Researcher: The target is the chaperone modulatory protein CbpM from Pseudohalioglobus sediminis: MNAMELQVSYQELCEYDEIDEAVVLRVVEYNIAAPVTGRDVASWHFRTTDVSWIHKALRLRRDLDIDWIAVATIIDLLKQQQSLAEENRRLRQQLRRFFSE

The starting design is an 85-residue minibinder: SEKEEKKEKKLEFLEKLLKMAKDMMEEAEEIKDLAEEFFEENGGDDEEEIEDIEDYLKNVIKYLKRGKKAYKLIKKSMKEIKEEE

Backbone model:
């Protein structure tokens, strides 16, 4: 079975509400999302998970009325928190095995 | 006032972000304490696991520093919208 990673083309992204070329360029510029393939904007494809982050970035910008730099900073912190929380759970599980709690 | 309410919501969100970083630091200290207890009892030859824990702690400290810096920068940006008296 081909477990193909779900991807969204640049054109499909722009069909989403509130996403146009300017938004796509900004989210790539600030590393909120990164194309997985494509040599230019028209050929870019993004991971489905990045679509979720783009939507969150737009909501933050709109709801908090902050600029793209602040949005990108918040998104980066949220991504890091998620990663650190996963690592925390892994380390605690490893240590519990040694202590036989 | 609607504008003051929006500003308060922005500050509340920023405080939540900073609290997340502080809570992560507290959790990292707990892991450090557990690891120190383990290594004292077992002679401390699990170098790979010590390194993993040390890397995690370093990353949490970086995250906390970034969180504090981000809070200050964003809060400063909000102060430039100070027509509310």
């Amino acid at each position: 079975m081909n477990a193909m990673e779900l991807q969204v083309s640049y054109q499909e992204l722009c069909e989403y509400d509130e996403i146009d070329e300017a938004v796509v360029l900004r989210v790539v510029e600030y590393n909120i999302a990164a194309p997985v393939t494509g040599r230019d904007v028209a050929s870019w494809h993004f991971r489905t998970t990045d679509v979720s982050w783009i939507h969150k970035a737009l909501r933050l910008r709109r709801d908090l009325d902050i600029d793209w730099i602040a949005v990108a900073t918040i998104i980066d912190l949220l991504k890091q928190q998620q990663s650190l929380a996963e690592e925390n759970r892994r380390l605690r599980q490893q240590l519990r095995r040694f202590f036989s709690e | 006032s609607e504008k003051e309410e929006k500003k308060e919501k922005k500050l509340e969100f920023l405080e939540k972000l900073l609290k997340m970083a502080k809570d992560m630091m507290e959790e990292a200290e707990e892991i450090k304490d557990l690891a120190e207890e383990f290594f004292e009892e077992n002679g401390g030859d699990d170098e790979e696991e010590i390194e993993d824990i040390e890397d995690y702690l370093k990353n949490v400290i970086k995250y906390l520093k970034r969180g504090k810096k981000a809070y200050k920068l964003i809060k400063k940006s909000m102060k430039e919208i100070k027509e509310e008296e």

How does it sit?

Modeller: Its two helices lie along a mostly helical stretch of the target, from L60 to F99. At one end, binder F13 rests against target L60, L64 and I74. In the middle, binder Y63 and Y56 cover the surface from L77 to L91, and at the far end binder F38 meets F98 and F99. Salt bridges join binder E30 to target R92 and binder R66 to target D76. All structures and mutation effects here are computed predictions, not measurements.

Researcher: With that design as the template, what do E27L and R66N do together?

Modeller: They are predicted to be very harmful, leaving no reliable pose. In the template, binder E27 has a backbone hydrogen bond with target R92, while binder R66 pairs with D76, lies against L77 and hydrogen-bonds to Q80. Asparagine is short and uncharged, and leucine removes an acid near an arginine, so either could be responsible.

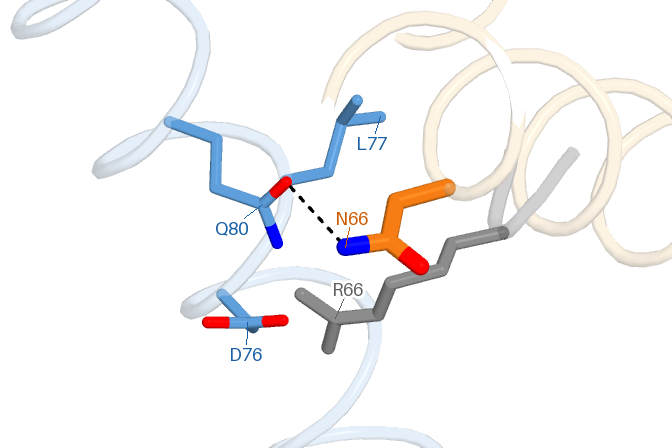
R66N beside target D76, L77 and Q80, with the old side chain gray, the new one orange and target residues blue. Throughout, dashed lines are the polar contacts of just the one model drawn; the text counts only contacts that most of the models share.

Researcher: What about A70L, in the binder's second helix?

Modeller: That is predicted to stabilize the complex. The alanine only grazes target T73 and L77, whereas leucine packs against both and reaches I74. The larger nonpolar side chain probably fills space left open over this hydrophobic patch. This candidate becomes the template.

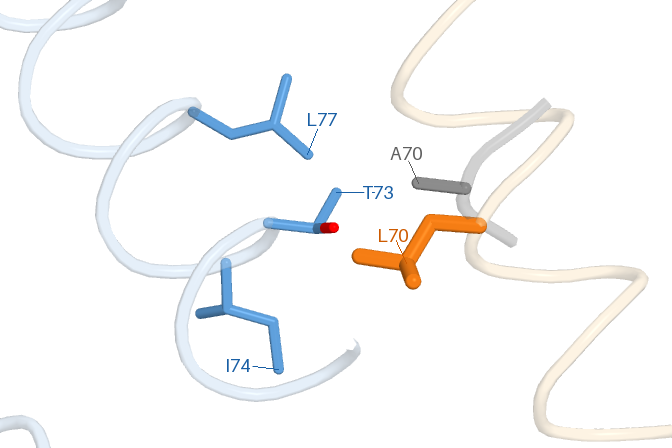
A70L with target T73, I74 and L77.

Researcher: And L14Y, in the first helix?

Modeller: It is predicted to be very helpful, and it is carried forward. Binder L14 has no consistent contact, but tyrosine reaches target I74, presumably covering it with its ring. Elsewhere, binder Y56 gains a hydrogen bond to the backbone of target L84, and binder K10 stops packing against L64.

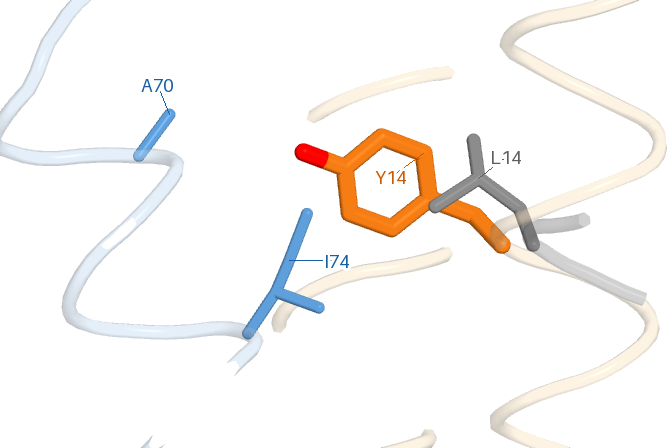
L14Y with target A70 and I74.

Researcher: How does N59Q with V60L fare?

Modeller: The pair is predicted to destabilize the complex severely, and the template stays. Binder N59 only skims target Q80 and L84, while V60 sits against L84. Each mutation adds a carbon, which might crowd the surface around L84, but with no trustworthy pose I cannot blame either one.

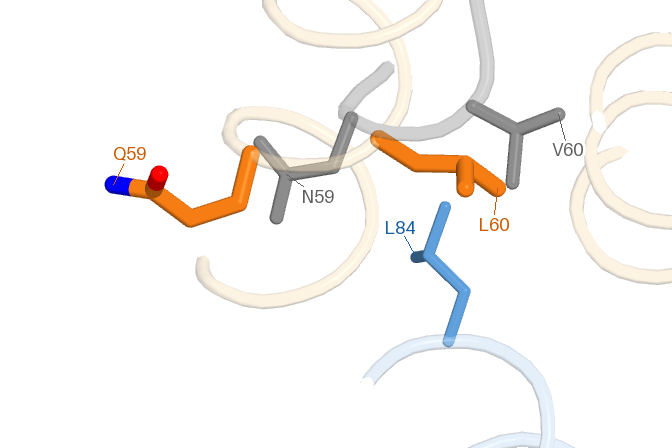
V60L and N59Q with target L84.

Researcher: What happens with Y63A?

Modeller: It is predicted to be highly harmful. The binder's tyrosine spans target L77, Q80, Q81 and L84, in the center of the interface. A methyl group cannot cover that area, which likely explains why no convincing arrangement remains. In this template's pose, the ring seems to matter.

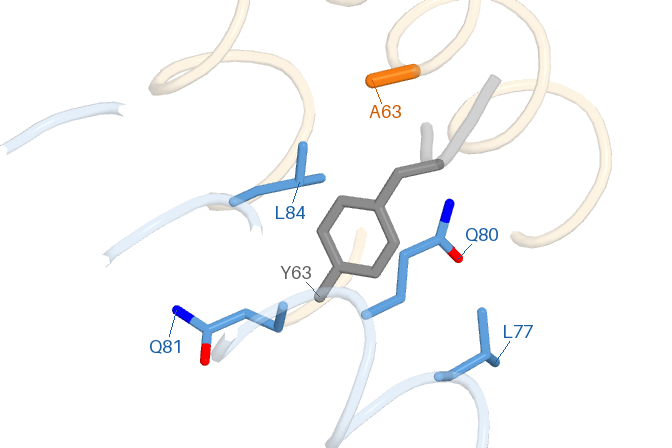
Y63A, laid onto the template's pose, with target L77, Q80, Q81 and L84.

Researcher: Take F38I together with Y56T.

Modeller: Strong destabilization is predicted, with no dependable pose. Binder F38 lies against target F98 and F99. Binder Y56 contacts L84, E87, N88 and L91, hydrogen-bonding to N88 and the L84 backbone. Both rings give way to smaller, branched side chains that probably cannot reach as far, though this candidate does not separate their effects.

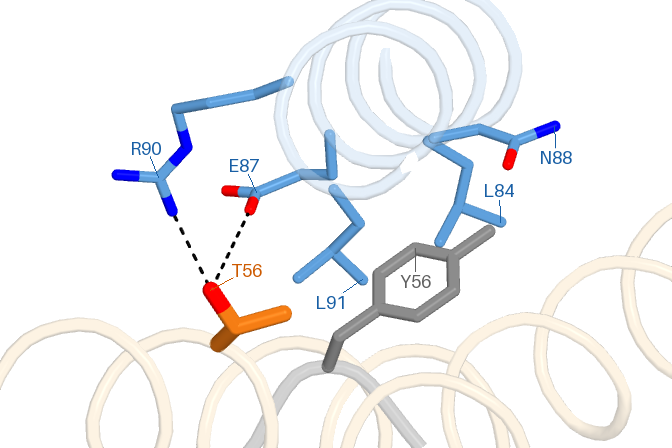
Y56T with target L84, E87, N88, R90 and L91.

Researcher: What does L17D do?

Modeller: It is predicted to be very harmful, and the binder's placement becomes uncertain. Binder L17 packs against target I74. Aspartate would put a charge against that nonpolar side chain, giving up water without gaining a partner.

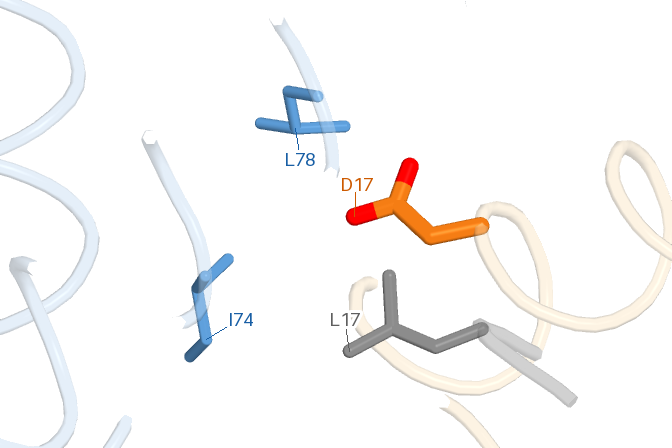
L17D with target I74 and L78.

Researcher: And A28L?

Modeller: The prediction is a much less stable complex, without a reliable pose. Binder A28 makes only glancing contact with target N88, so the contacts do not explain this. There may be no room for leucine, either against the target or between the binder's helices.

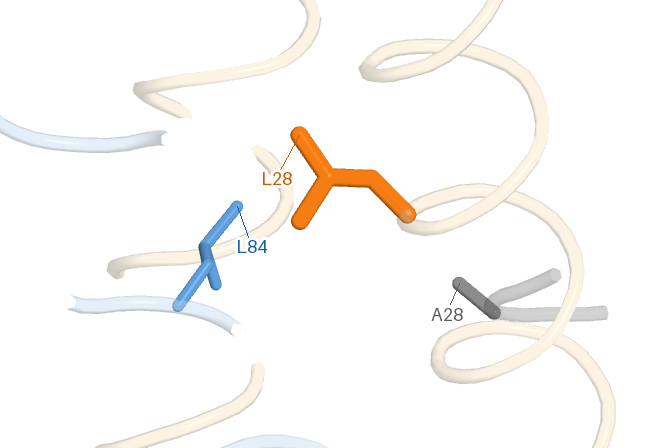
A28L with target L84.

Researcher: How about E27V alone?

Modeller: That is predicted to destabilize the complex greatly. In this template, binder E27 only brushes target N88 and R92, so no firm contact accounts for the loss of a clear pose. The negative charge may complement R92 at a distance, and valine is also less comfortable in a helix.

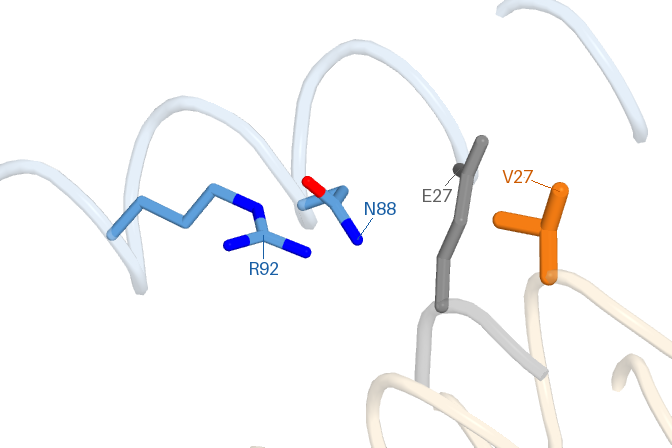
E27V, laid onto the template's pose, with target N88 and R92.

Researcher: Suppose E27R is combined with L70M.

Modeller: Together they are predicted to be severely harmful, with no credible pose. Arginine brings a positive charge near target R92, and flexible methionine replaces a leucine that by now only lightly touches target T73 and L77. Losing the acid would fit all the mutations at binder position 27, but methionine may contribute.

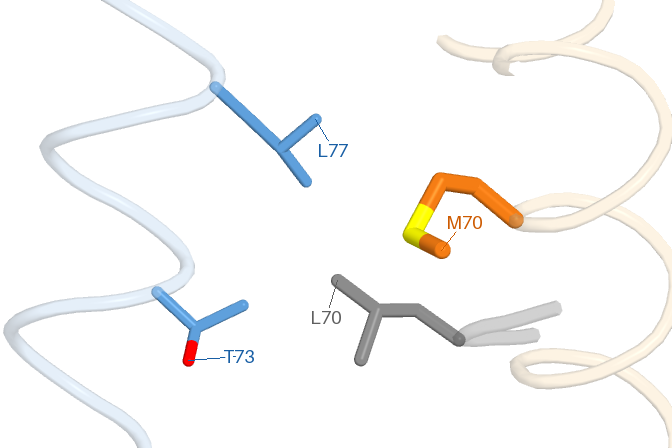
L70M, laid onto the template's pose, with target T73 and L77.

Researcher: What about F13L with D46V?

Modeller: This candidate is predicted to be far less stable, and its placement is unresolved. Binder F13 bridges target L60, L64 and I74, a cluster that leucine may fill less completely. Binder D46 hardly meets target F98, but it lies in the connecting loop, where valine could disturb the turn. Either could matter.

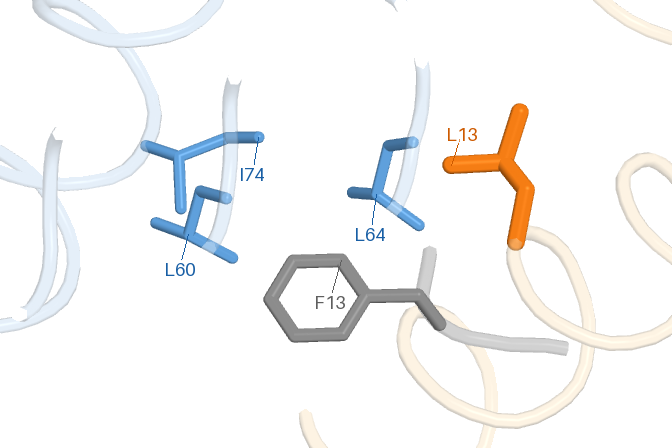
F13L, laid onto the template's pose, with target L60, L64 and I74.

Researcher: And R66H on its own?

Modeller: A large destabilization is predicted. The binder's arginine supplies a salt bridge to target D76, packing against L77 and a hydrogen bond to Q80, and no firm pose survives its replacement. Histidine, like the earlier asparagine, is shorter and largely uncharged, suggesting that this site needs reach, charge or both.

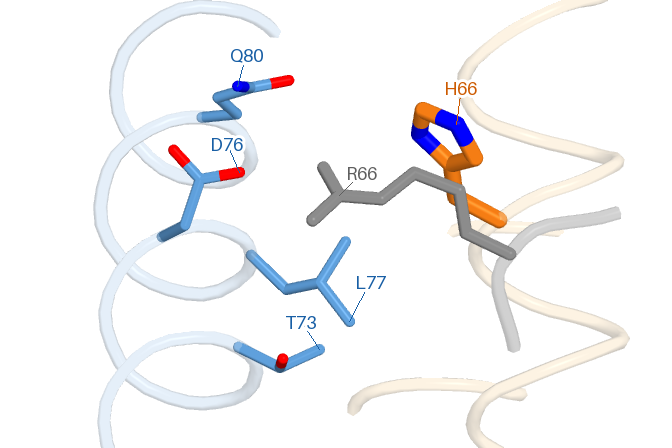
R66H with target T73, D76, L77 and Q80.

Researcher: What does F38I do when Y56 is kept?

Modeller: It is predicted to be very harmful by itself, again leaving the pose in doubt. Isoleucine is hydrophobic, but it lacks the flat ring that binder F38 sets against target F98 and F99. Shape and reach appear to count here. This also means the earlier pair tells us little about Y56T.

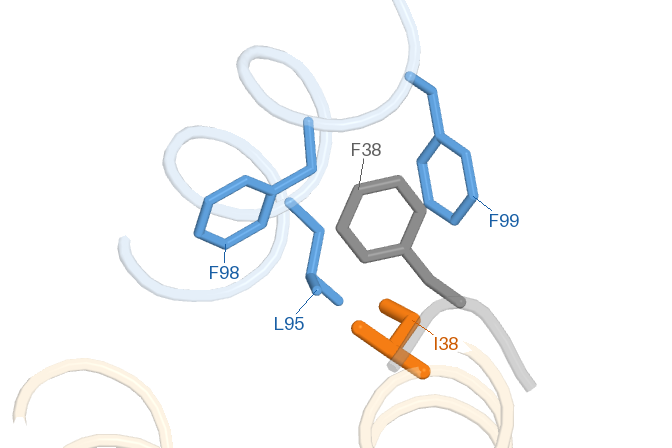
F38I, laid onto the template's pose, with target L95, F98 and F99.

Researcher: How does D52N fare?

Modeller: It is predicted to be harmless, with no real gain, so the template is unchanged. Binder D52 scarcely touches target L91, and asparagine has no lasting contact. The charge at this peripheral position seems dispensable in this pose.

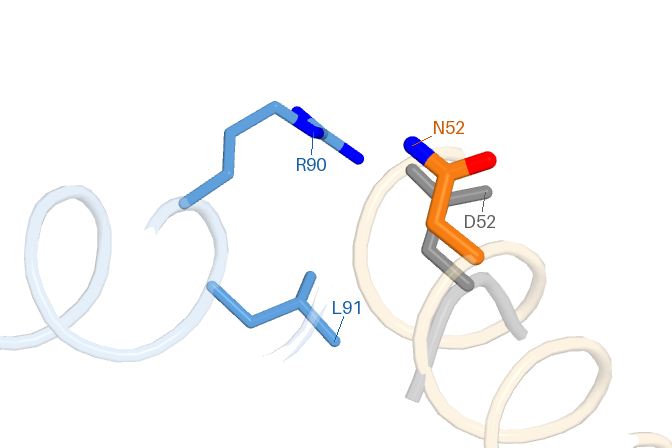
D52N with target R90 and L91.

Researcher: And A35L with D52E?

Modeller: They are predicted to destabilize the complex sharply, leaving no reliable arrangement. Binder A35 already packs against target L95, so leucine may be too bulky. Since binder position 52 tolerates asparagine, I suspect A35L more, though the longer glutamate is not tested alone.

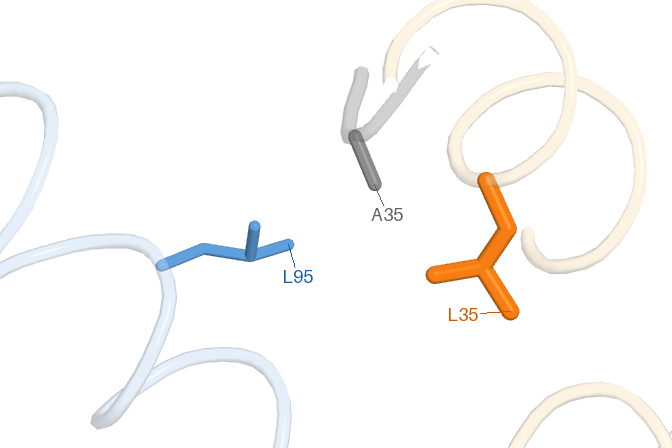
A35L, laid onto the template's pose, with target L95.

Researcher: What about K10H with I31L?

Modeller: That pair is predicted to be helpful and becomes the template. Binder H10 keeps the lysine's contact with target I66, while L31 keeps L91 and R92 but leaves N88. The whole pose shifts. Binder Y14 and L17 gain target L77, with L17 leaving I74. Binder E27 replaces E30 in the salt bridge to R92, and binder A35 loses L95. The benefit may come from this reseating, and neither mutation can be credited separately.

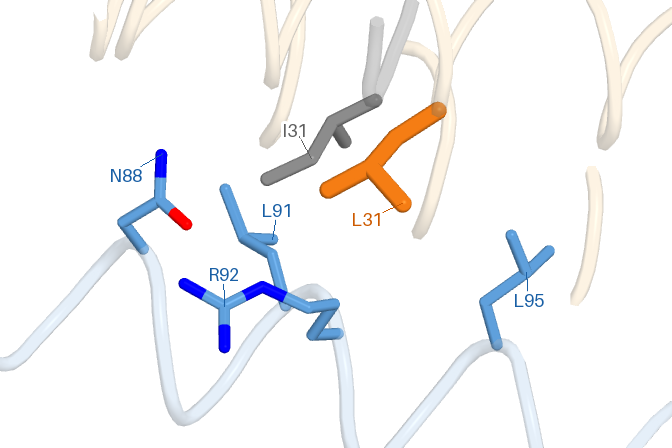
I31L with target N88, L91, R92 and L95.

Researcher: What do M24D and Y63T do in that template?

Modeller: They are predicted to stabilize the complex, and both are kept. Binder M24 packs against target Q81, L84 and A85. Aspartate gives up A85 and hydrogen-bonds to Q81, retaining the L84 contact and a backbone hydrogen bond with N88. Binder Y63 has by now moved onto L84, E87, N88 and L91, and threonine keeps only E87, dropping the tyrosine's hydrogen bonds. Meanwhile binder E30 regains R92 and binder L73 meets L77. A smaller residue may let the helices settle differently. The contrast with Y63A could reflect the new pose, the accompanying aspartate or threonine itself.

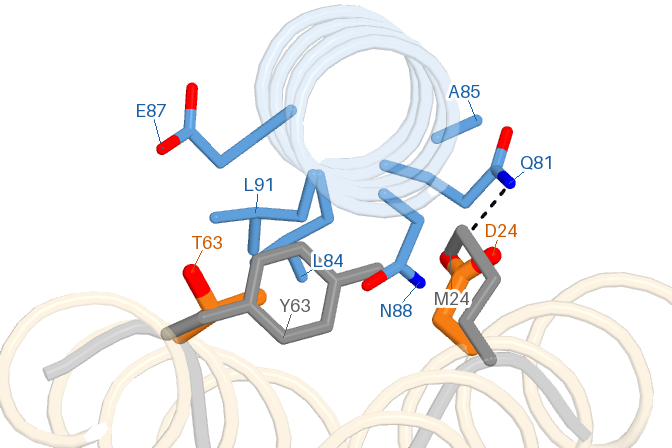
Y63T and M24D with target Q81, L84, A85, E87, N88 and L91.

Researcher: And L34I?

Modeller: It is predicted to be neutral, so it is not carried forward. Binder L34 contacts target L95, and isoleucine adds F99, but binder L73 loses L77. The gain and loss may offset each other.

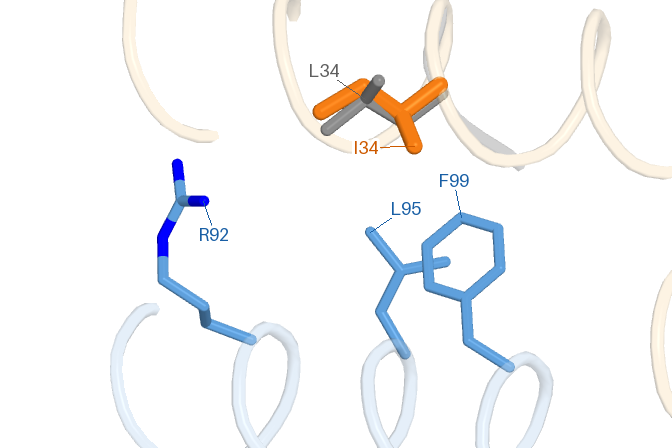
L34I with target R92, L95 and F99.

Researcher: Which design comes out best overall?

Modeller: The one carrying K10H, L14Y, M24D, I31L, Y63T and A70L. It is predicted to form a far more stable complex than the start, with a confidently modelled interface.

Its sequence is: SEKEEKKEKHLEFYEKLLKMAKDDMEEAEELKDLAEEFFEENGGDDEEEIEDIEDYLKNVIKTLKRGKKLYKLIKKSMKEIKEEE

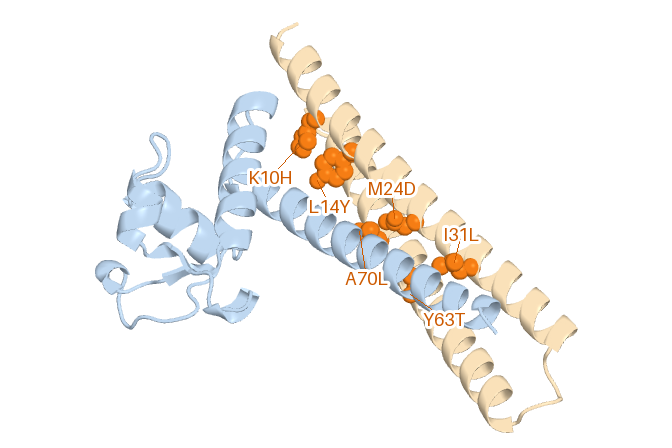
The final complex, with the target pale blue, the binder pale orange and side chains that differ from the start as orange spheres.

Researcher: So what does this target want from a binder?

Modeller: The predictions favor nonpolar cover along its length. Binder F13, Y14 and L17 share the patch formed by target L60, L64, I74, L77 and L78, with rings at 13 and 14. Binder L70 ends up across L77, Q80, Q81 and L84. Farther along, aliphatic side chains at binder 31, 34 and 60 and aromatic ones at 38 and 56 cover target L91, L95, F98 and F99.

Polar partners complete the modelled interface: binder E27 and E30 for target R92, D24 for Q81, and R66, which pairs with D76 early on and finally hydrogen-bonds to S83.

The predictions argue against a charge at binder 17, losing the acid at 27, shortening 66, removing the ring at 38, and bulk at 28 or possibly 35. Most of those lessons come from before the pose shifts, and position 63 suggests that the preferred side chain can change with how the binder sits.